The target is the anti-sigma factor antagonist from Phycisphaerales.

Target sequence: MSNAPTITALPDGVLIAIAGDIDYSCTTALRGSIREELDKKPQRMIIDLQNVPYMDSSGVAVLVEALQAQTKGKRKLAVCCLQDKVKGIFEIARLDMVFKIFNSVDEAKEA

Starting binder sequence: SILDKFIRIAERYEEATDPDEKHRYIAEFLAELLRRYRQATSEETRKELEEAIQLFIRVLLDN

Structure prediction before any mutation:
Amino acid sequence: MSNAPTITALPDGVLIAIAGDIDYSCTTALRGSIREELDKKPQRMIIDLQNVPYMDSSGVAVLVEALQAQTKGKRKLAVCCLQDKVKGIFEIARLDMVFKIFNSVDEAKEA
Amino acid sequence: SILDKFIRIAERYEEATDPDEKHRYIAEFLAELLRRYRQATSEETRKELEEAIQLFIRVLLDN
């Protein structure tokens, strides 16, 4: 079970850092934490995955829900720091075509 | 066909009004996509899975 995400305020939004595997055992709690931040309607949300070595389909669905919410409100979502296994999952599902993906949190902040 | 299962999941997603149910259909679509993609050995099968990906993008992300 992964730890609760670390929420950091940004001048124009929020940074959400997740640590550990994201799978069905923790996705209900993670969804709740992210929904609380989405309900604040941040101008942008940055999801930092540098400490996430693995993600299953339920975890990816959480990210898709965040993208849907931000896009519906014409707000930004960025994902950064994909590890190799997670990056492979994104590429298979062609999520690199729909998510703004950066190699670092700093690059996501400058976008 | 391979696409028929994906189309049915997408239809259930569009019909659902409960956000938790919608989440489960997104997860189901992705799980099926990843399983079949890892098993695919022919270019034709991979092209069909690419069509499912485009359906996913259009239906699930174009609200």

All structures and binding effects described here are computational predictions, and none has been tested at the bench.

## E50S and L61K

The first mutant pairs E50S with L61K, both on the binder's third helix, and is predicted to diminish binding sharply. In the starting design, E50 forms a salt bridge with target R94, and L61 rests against target V98. The mutant cannot be placed reliably on the target. Losing the charge pair or putting lysine beside a greasy patch could each be responsible. The starting design remains the template, the sequence on which the next mutations are made.

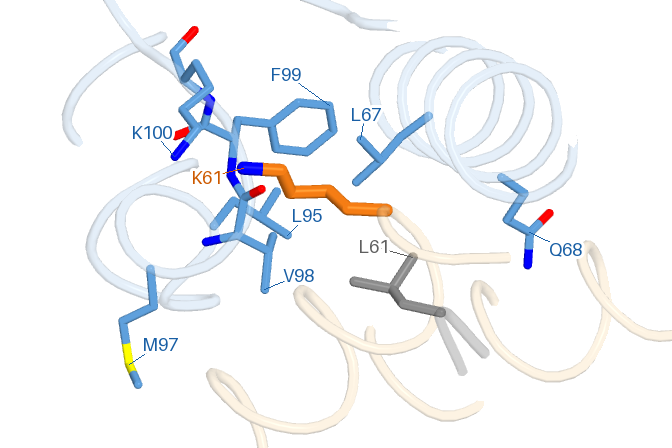
L61K overlaid on the earlier pose near target L67, Q68 and V98, with the old side chain gray, the new one orange and target residues blue. Only one of the repeated predictions is pictured each time, with dashes for its possible hydrogen bonds; the text counts only contacts that most of the models share.

## L60F

With L60F, also on helix 3, predicted affinity falls steeply. L60 meets the target through a backbone hydrogen bond to Q68. Phenylalanine has the same backbone, yet no convincing complex emerges, so its ring may be too bulky for this spot.

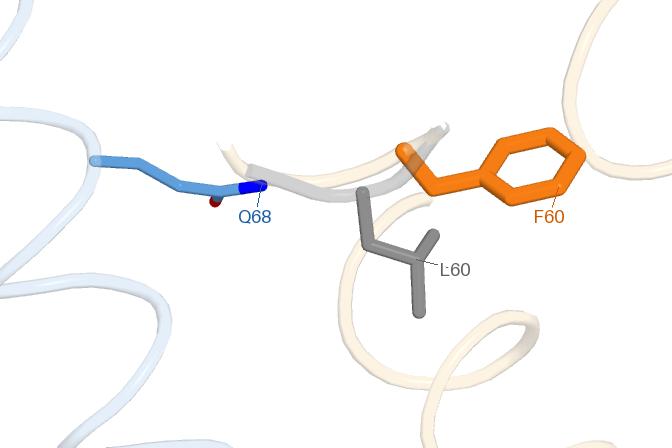
L60F overlaid on the earlier pose beside target Q68.

## A27S and L60H

Combining A27S on helix 2 with L60H underperforms badly in silico. A27 normally lies against target S58 and hydrogen-bonds through its backbone to S57. The mutant's binding mode is too uncertain to interpret, and this pair alone cannot tell us which mutation does the damage.

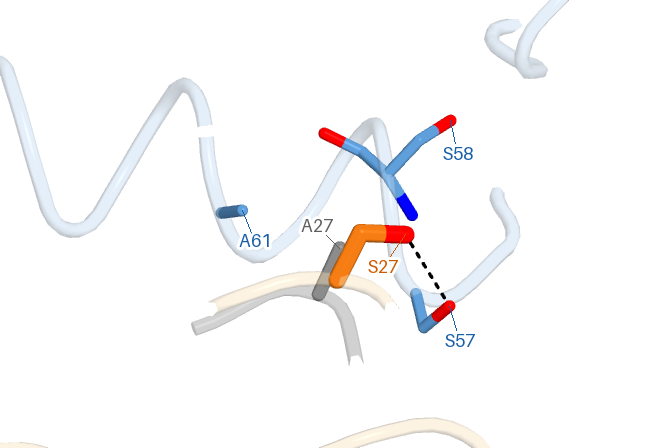
A27S with target S57, S58 and A61.

## Y13N

Y13N, on helix 1, is predicted to weaken binding greatly. The tyrosine reaches across to hydrogen-bond with target Q68, and with asparagine there is no dependable pose. The shorter side chain may fall short of the target, or it may support the binder's own fold less well.

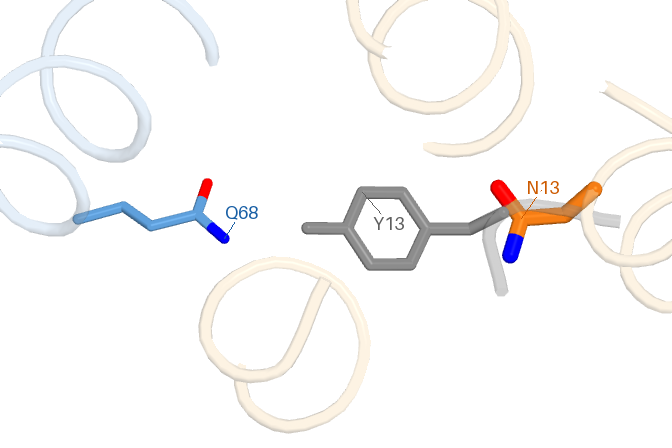
Y13N and target Q68.

## L60H

On its own, L60H sends predicted affinity far below the template's. The backbone bond to target Q68 gives way to an unresolved binding mode, so this mutation suffices to explain the earlier A27S and L60H result. Histidine and phenylalanine both suggest that a ring fits poorly here.

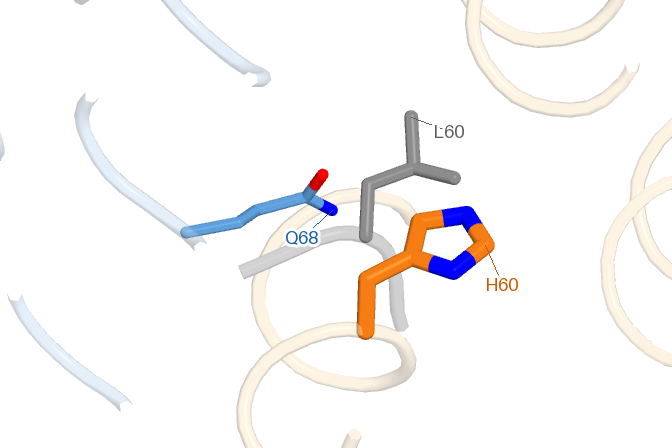
L60H overlaid on the earlier pose next to target Q68.

## L34K

The helix 2 mutant L34K underperforms in silico. Leucine nestles against target I89 and I92, whereas lysine only grazes them. Binder L33, I57 and L60 pick up other hydrophobic contacts, but these apparently cannot make up for a charged group facing two isoleucines. The starting design is still the template.

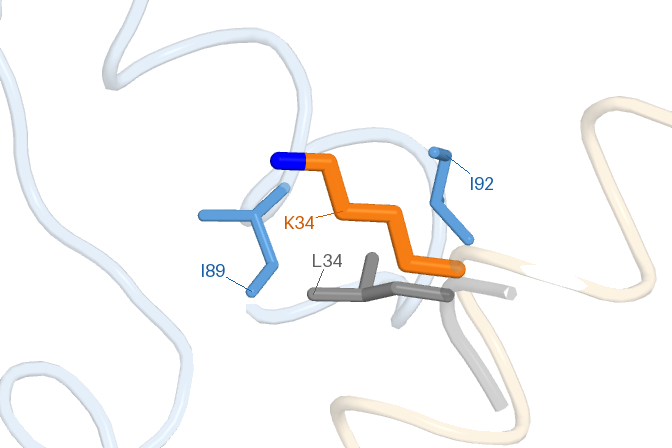
L34K facing target I89 and I92.

## Y37M

Predicted affinity rises substantially with Y37M, further along helix 2. Tyrosine leans on target I92, while methionine touches both I92 and R94. Nearby, binder L34 gains contact with A93 and R38 with I92, and L30 trades S57 for A61. A slimmer, flexible side chain plausibly lets the helix settle more snugly. This mutant becomes the template.

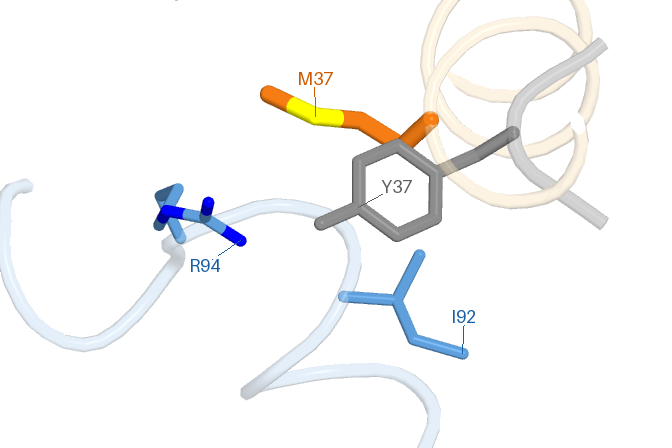
Y37M alongside target I92 and R94.

## A27N and L61Y

Together, A27N and L61Y are predicted to diminish binding severely. N27 hydrogen-bonds to target S57 and the backbone of S58. Y61 bonds to the backbone of V98 but gives up leucine's contacts with L67 and Q68. Elsewhere, binder H23 loses its hold on target E65, and P19 its bond to R31. The new hydrogen bonds do not seem to offset these losses, and neither mutation is kept.

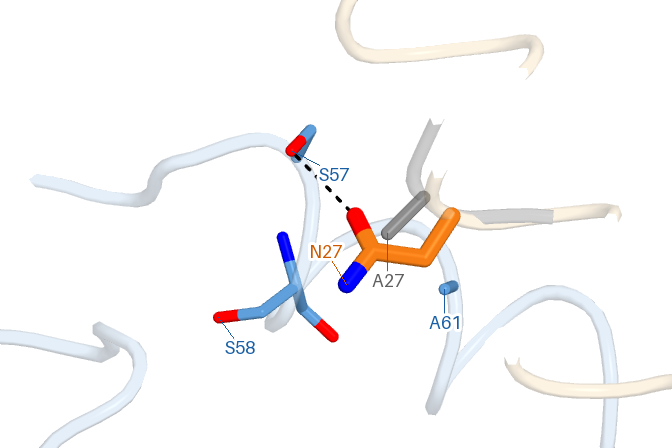
A27N near target S57, S58 and A61.

## P19E and H23T

P19E and H23T, at the start of helix 2, underperform the template by a wide margin in silico. E19 replaces proline's backbone bond to target R31 with a salt bridge to R35, but also sits near the like-charged E65. Histidine spans R31, S58, A61 and E65, whereas threonine reaches only A61. Repulsion and lost coverage may both contribute.

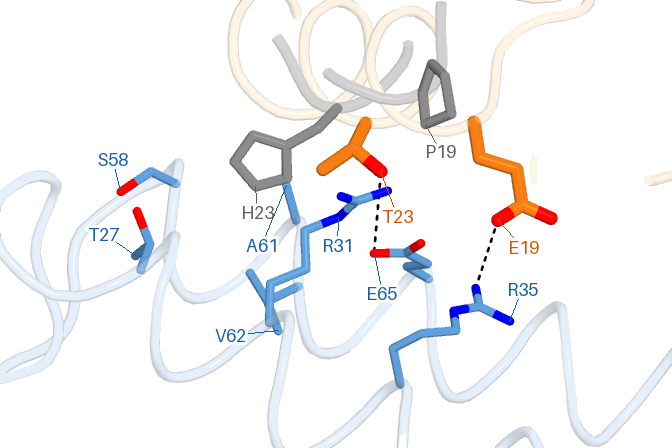
P19E and H23T among target R31, R35, A61 and E65.

## Y13Q and R38H

Predicted affinity plunges when Y13Q is combined with R38H. The template uses Y13 to bond with target Q68 and R38 to touch I92, but the mutant finds no trustworthy placement. This echoes Y13N, although R38H could be just as much to blame.

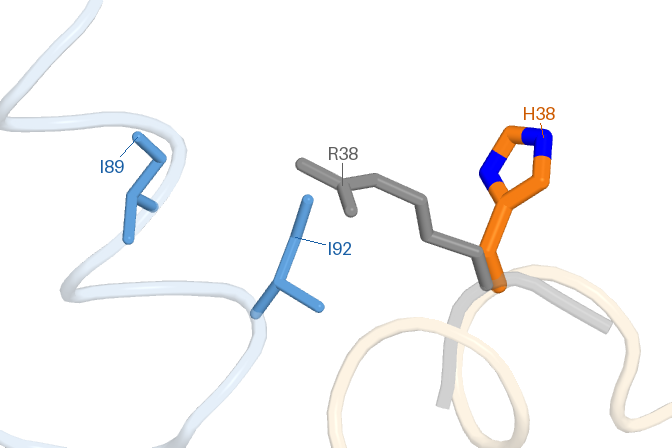
R38H overlaid on the earlier pose near target I89 and I92.

## A27N and L60V

Pairing A27N with L60V leaves predicted binding essentially unchanged. N27 again bonds to target S57 and S58, and V60 preserves the backbone bond to Q68. Position 60 thus accepts a small aliphatic residue. Asparagine's harmlessness here also points toward L61Y as the problem in the earlier pair. The Y37M design stays as the template.

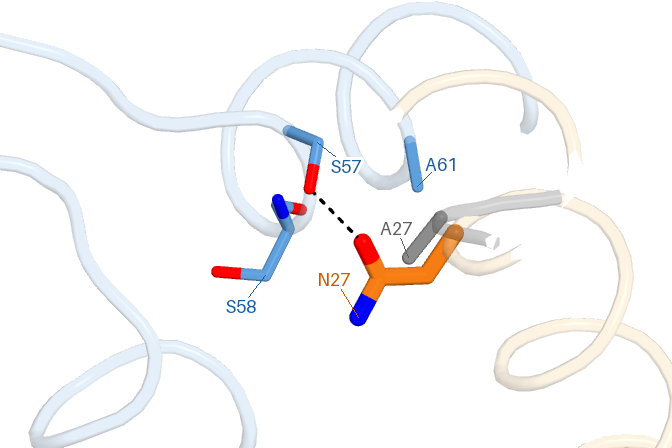
A27N beside target S57, S58 and A61.

## H23F and L30F

The helix 2 double mutant H23F and L30F outperforms the template in silico. F23 gives up histidine's hydrogen bond to target E65 and lies across T27, R31, A61 and V62. Where L30 touches V60 and A61, F30 reaches V60, V64 and L95. Larger nonpolar rings probably cover this largely hydrophobic surface better, though their contributions cannot be separated. Both enter the template.

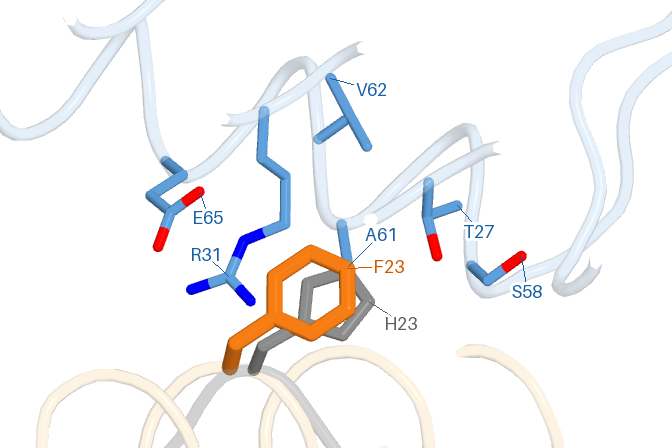
H23F with target T27, R31, A61, V62 and E65.

## I26E

I26E, on helix 2, is predicted to cut binding drastically. Isoleucine sits on target A61 and V64, while glutamate makes only glancing contact with these and with E65 and Q68. Binder F30 also loses L95. A carboxylate is probably unwelcome over a nonpolar patch with an acidic neighbor.

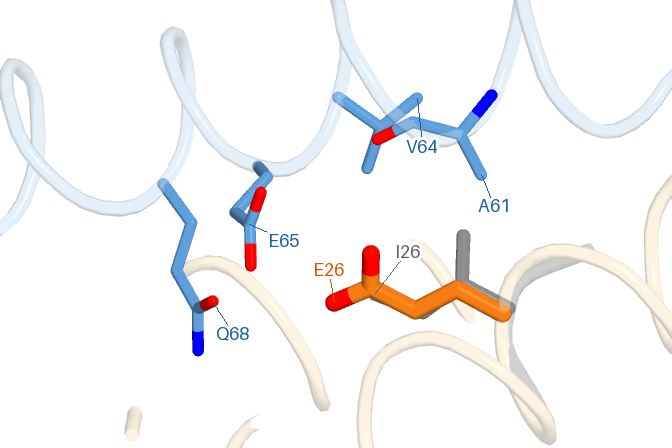
I26E near target A61, V64, E65 and Q68.

## F30L and M37R

With F30L and M37R, predicted affinity drops a long way. F30 covers target V60, V64 and L95, and M37 covers I92 and R94, but the mutant has no credible bound arrangement. Leucine served at position 30 in earlier templates, so suspicion falls more on the arginine, which could repel R94. Neither mutation is tested alone.

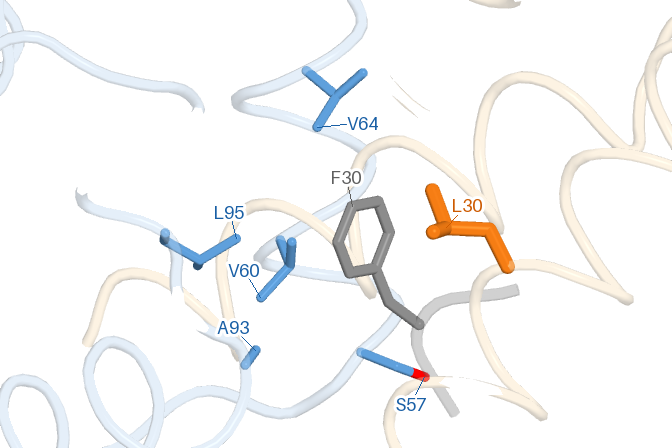
F30L overlaid on the earlier pose near target V60, V64 and L95.

## I26T and L60V

The combination of I26T and L60V is predicted to boost binding. T26 keeps isoleucine's contacts with target A61 and V64. V60 stays against V64 and Q68, though without the backbone bond. Binder P19 regains its bond to R31 and F23 adds S58, while Y13 loses its bond to Q68, which therefore looks dispensable. The smaller side chains may allow better seating, but the contacts offer no clear explanation. Both mutations are carried forward.

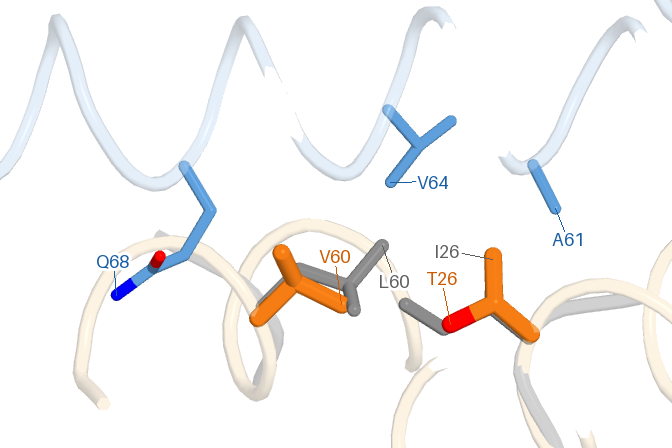
I26T and L60V with target A61, V64 and Q68.

## A27S and L34M

A27S with L34M performs on a par with the template in silico. S27 retains the backbone bond to target S57 and adds hydrogen bonds to S57 and S58. M34 keeps I92 and A93 but exchanges I89 for S57. The extra polar bonds bring no evident gain, perhaps because these groups are equally content bonding to water. Neither mutation is adopted.

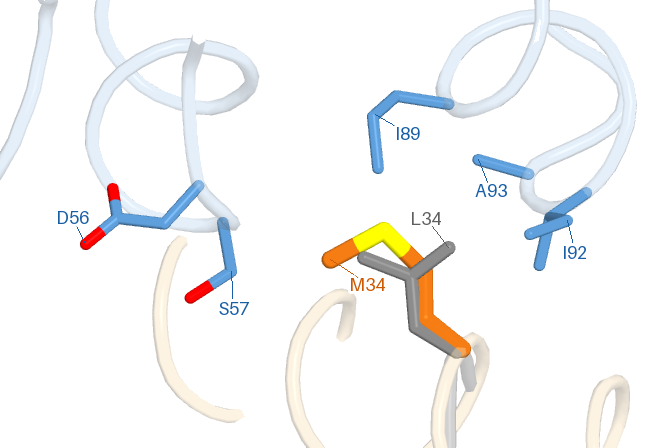
L34M among target S57, I89, I92 and A93.

## A27R

Predicted affinity holds steady with A27R. Arginine stretches along target Y24, S57 and S58, but alanine's backbone bond to S57 disappears, as does the bond from binder P19 to R31. Gains and losses appear to cancel, and the template keeps its alanine.

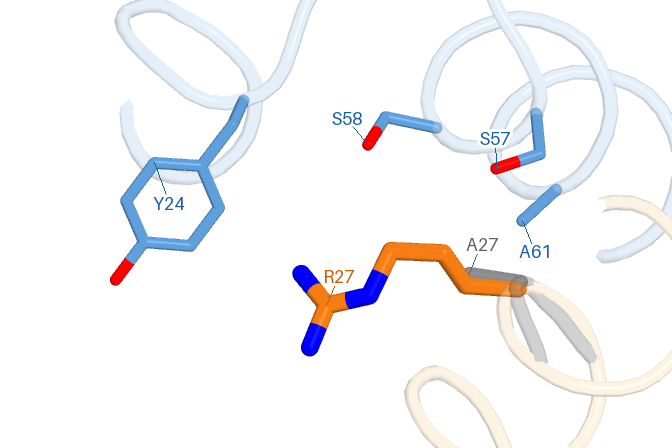
A27R with target Y24, S57, S58 and A61.

## L34I

L34I makes little difference to predicted binding. Leucine touches target I89, I92 and A93, and isoleucine only I92. Alongside the methionine and lysine results, this suggests that hydrophobic character matters more than exact shape here. The template is unchanged.

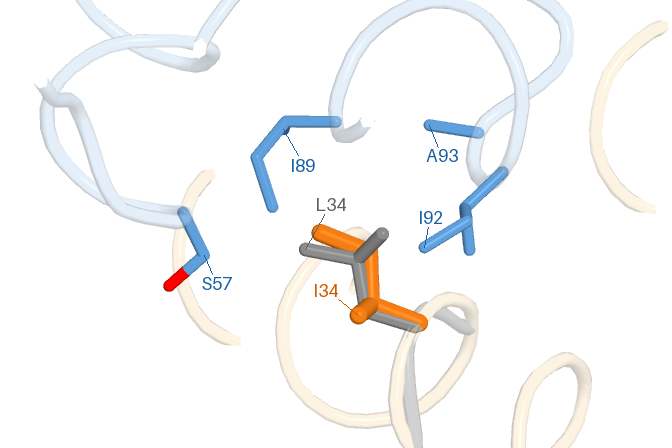
L34I near target I89, I92 and A93.

## What this target wants

The best design carries H23F, I26T, L30F, Y37M and L60V. It far outperforms the starting sequence in silico, and its interface is modeled with confidence.

Final binder sequence: SILDKFIRIAERYEEATDPDEKFRYTAEFFAELLRRMRQATSEETRKELEEAIQLFIRVVLDN

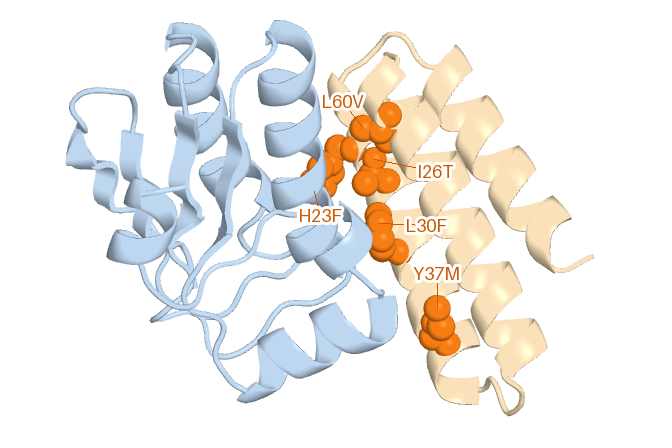
The final complex, with the target pale blue, the binder pale orange and side chains that differ from the start as orange spheres.

The predictions favor a mostly nonpolar face on binder helix 2. Phenylalanines at 23 and 30, introduced as a pair, cover the target from T27 and R31 across to V60, V64 and L95. Position 26 suits an uncharged, branched residue against A61 and V64. Position 34 takes leucine, isoleucine or methionine near I92, and methionine at 37, against I92 and R94, gives the clearest single gain. Position 27 is permissive, with no net benefit seen from extra hydrogen bonds.

On helix 3, the models favor valine or leucine at 60, near target V64 and Q68, and keeping leucine at 61, against L67 and T71. Binder I57 rests on V98. Salt bridges from binder D20 to target R31 and from E50 to R94 flank the nonpolar contacts, although neither is tested in isolation. Y13 is worth retaining even though its hydrogen bond is gone from the final model.

The predictions argue against glutamate at 26, lysine at 34, rings at 60 and asparagine at 13. Arginine at 37, threonine at 23 and lysine or tyrosine at 61 are also suspect, but each appears only alongside another mutation.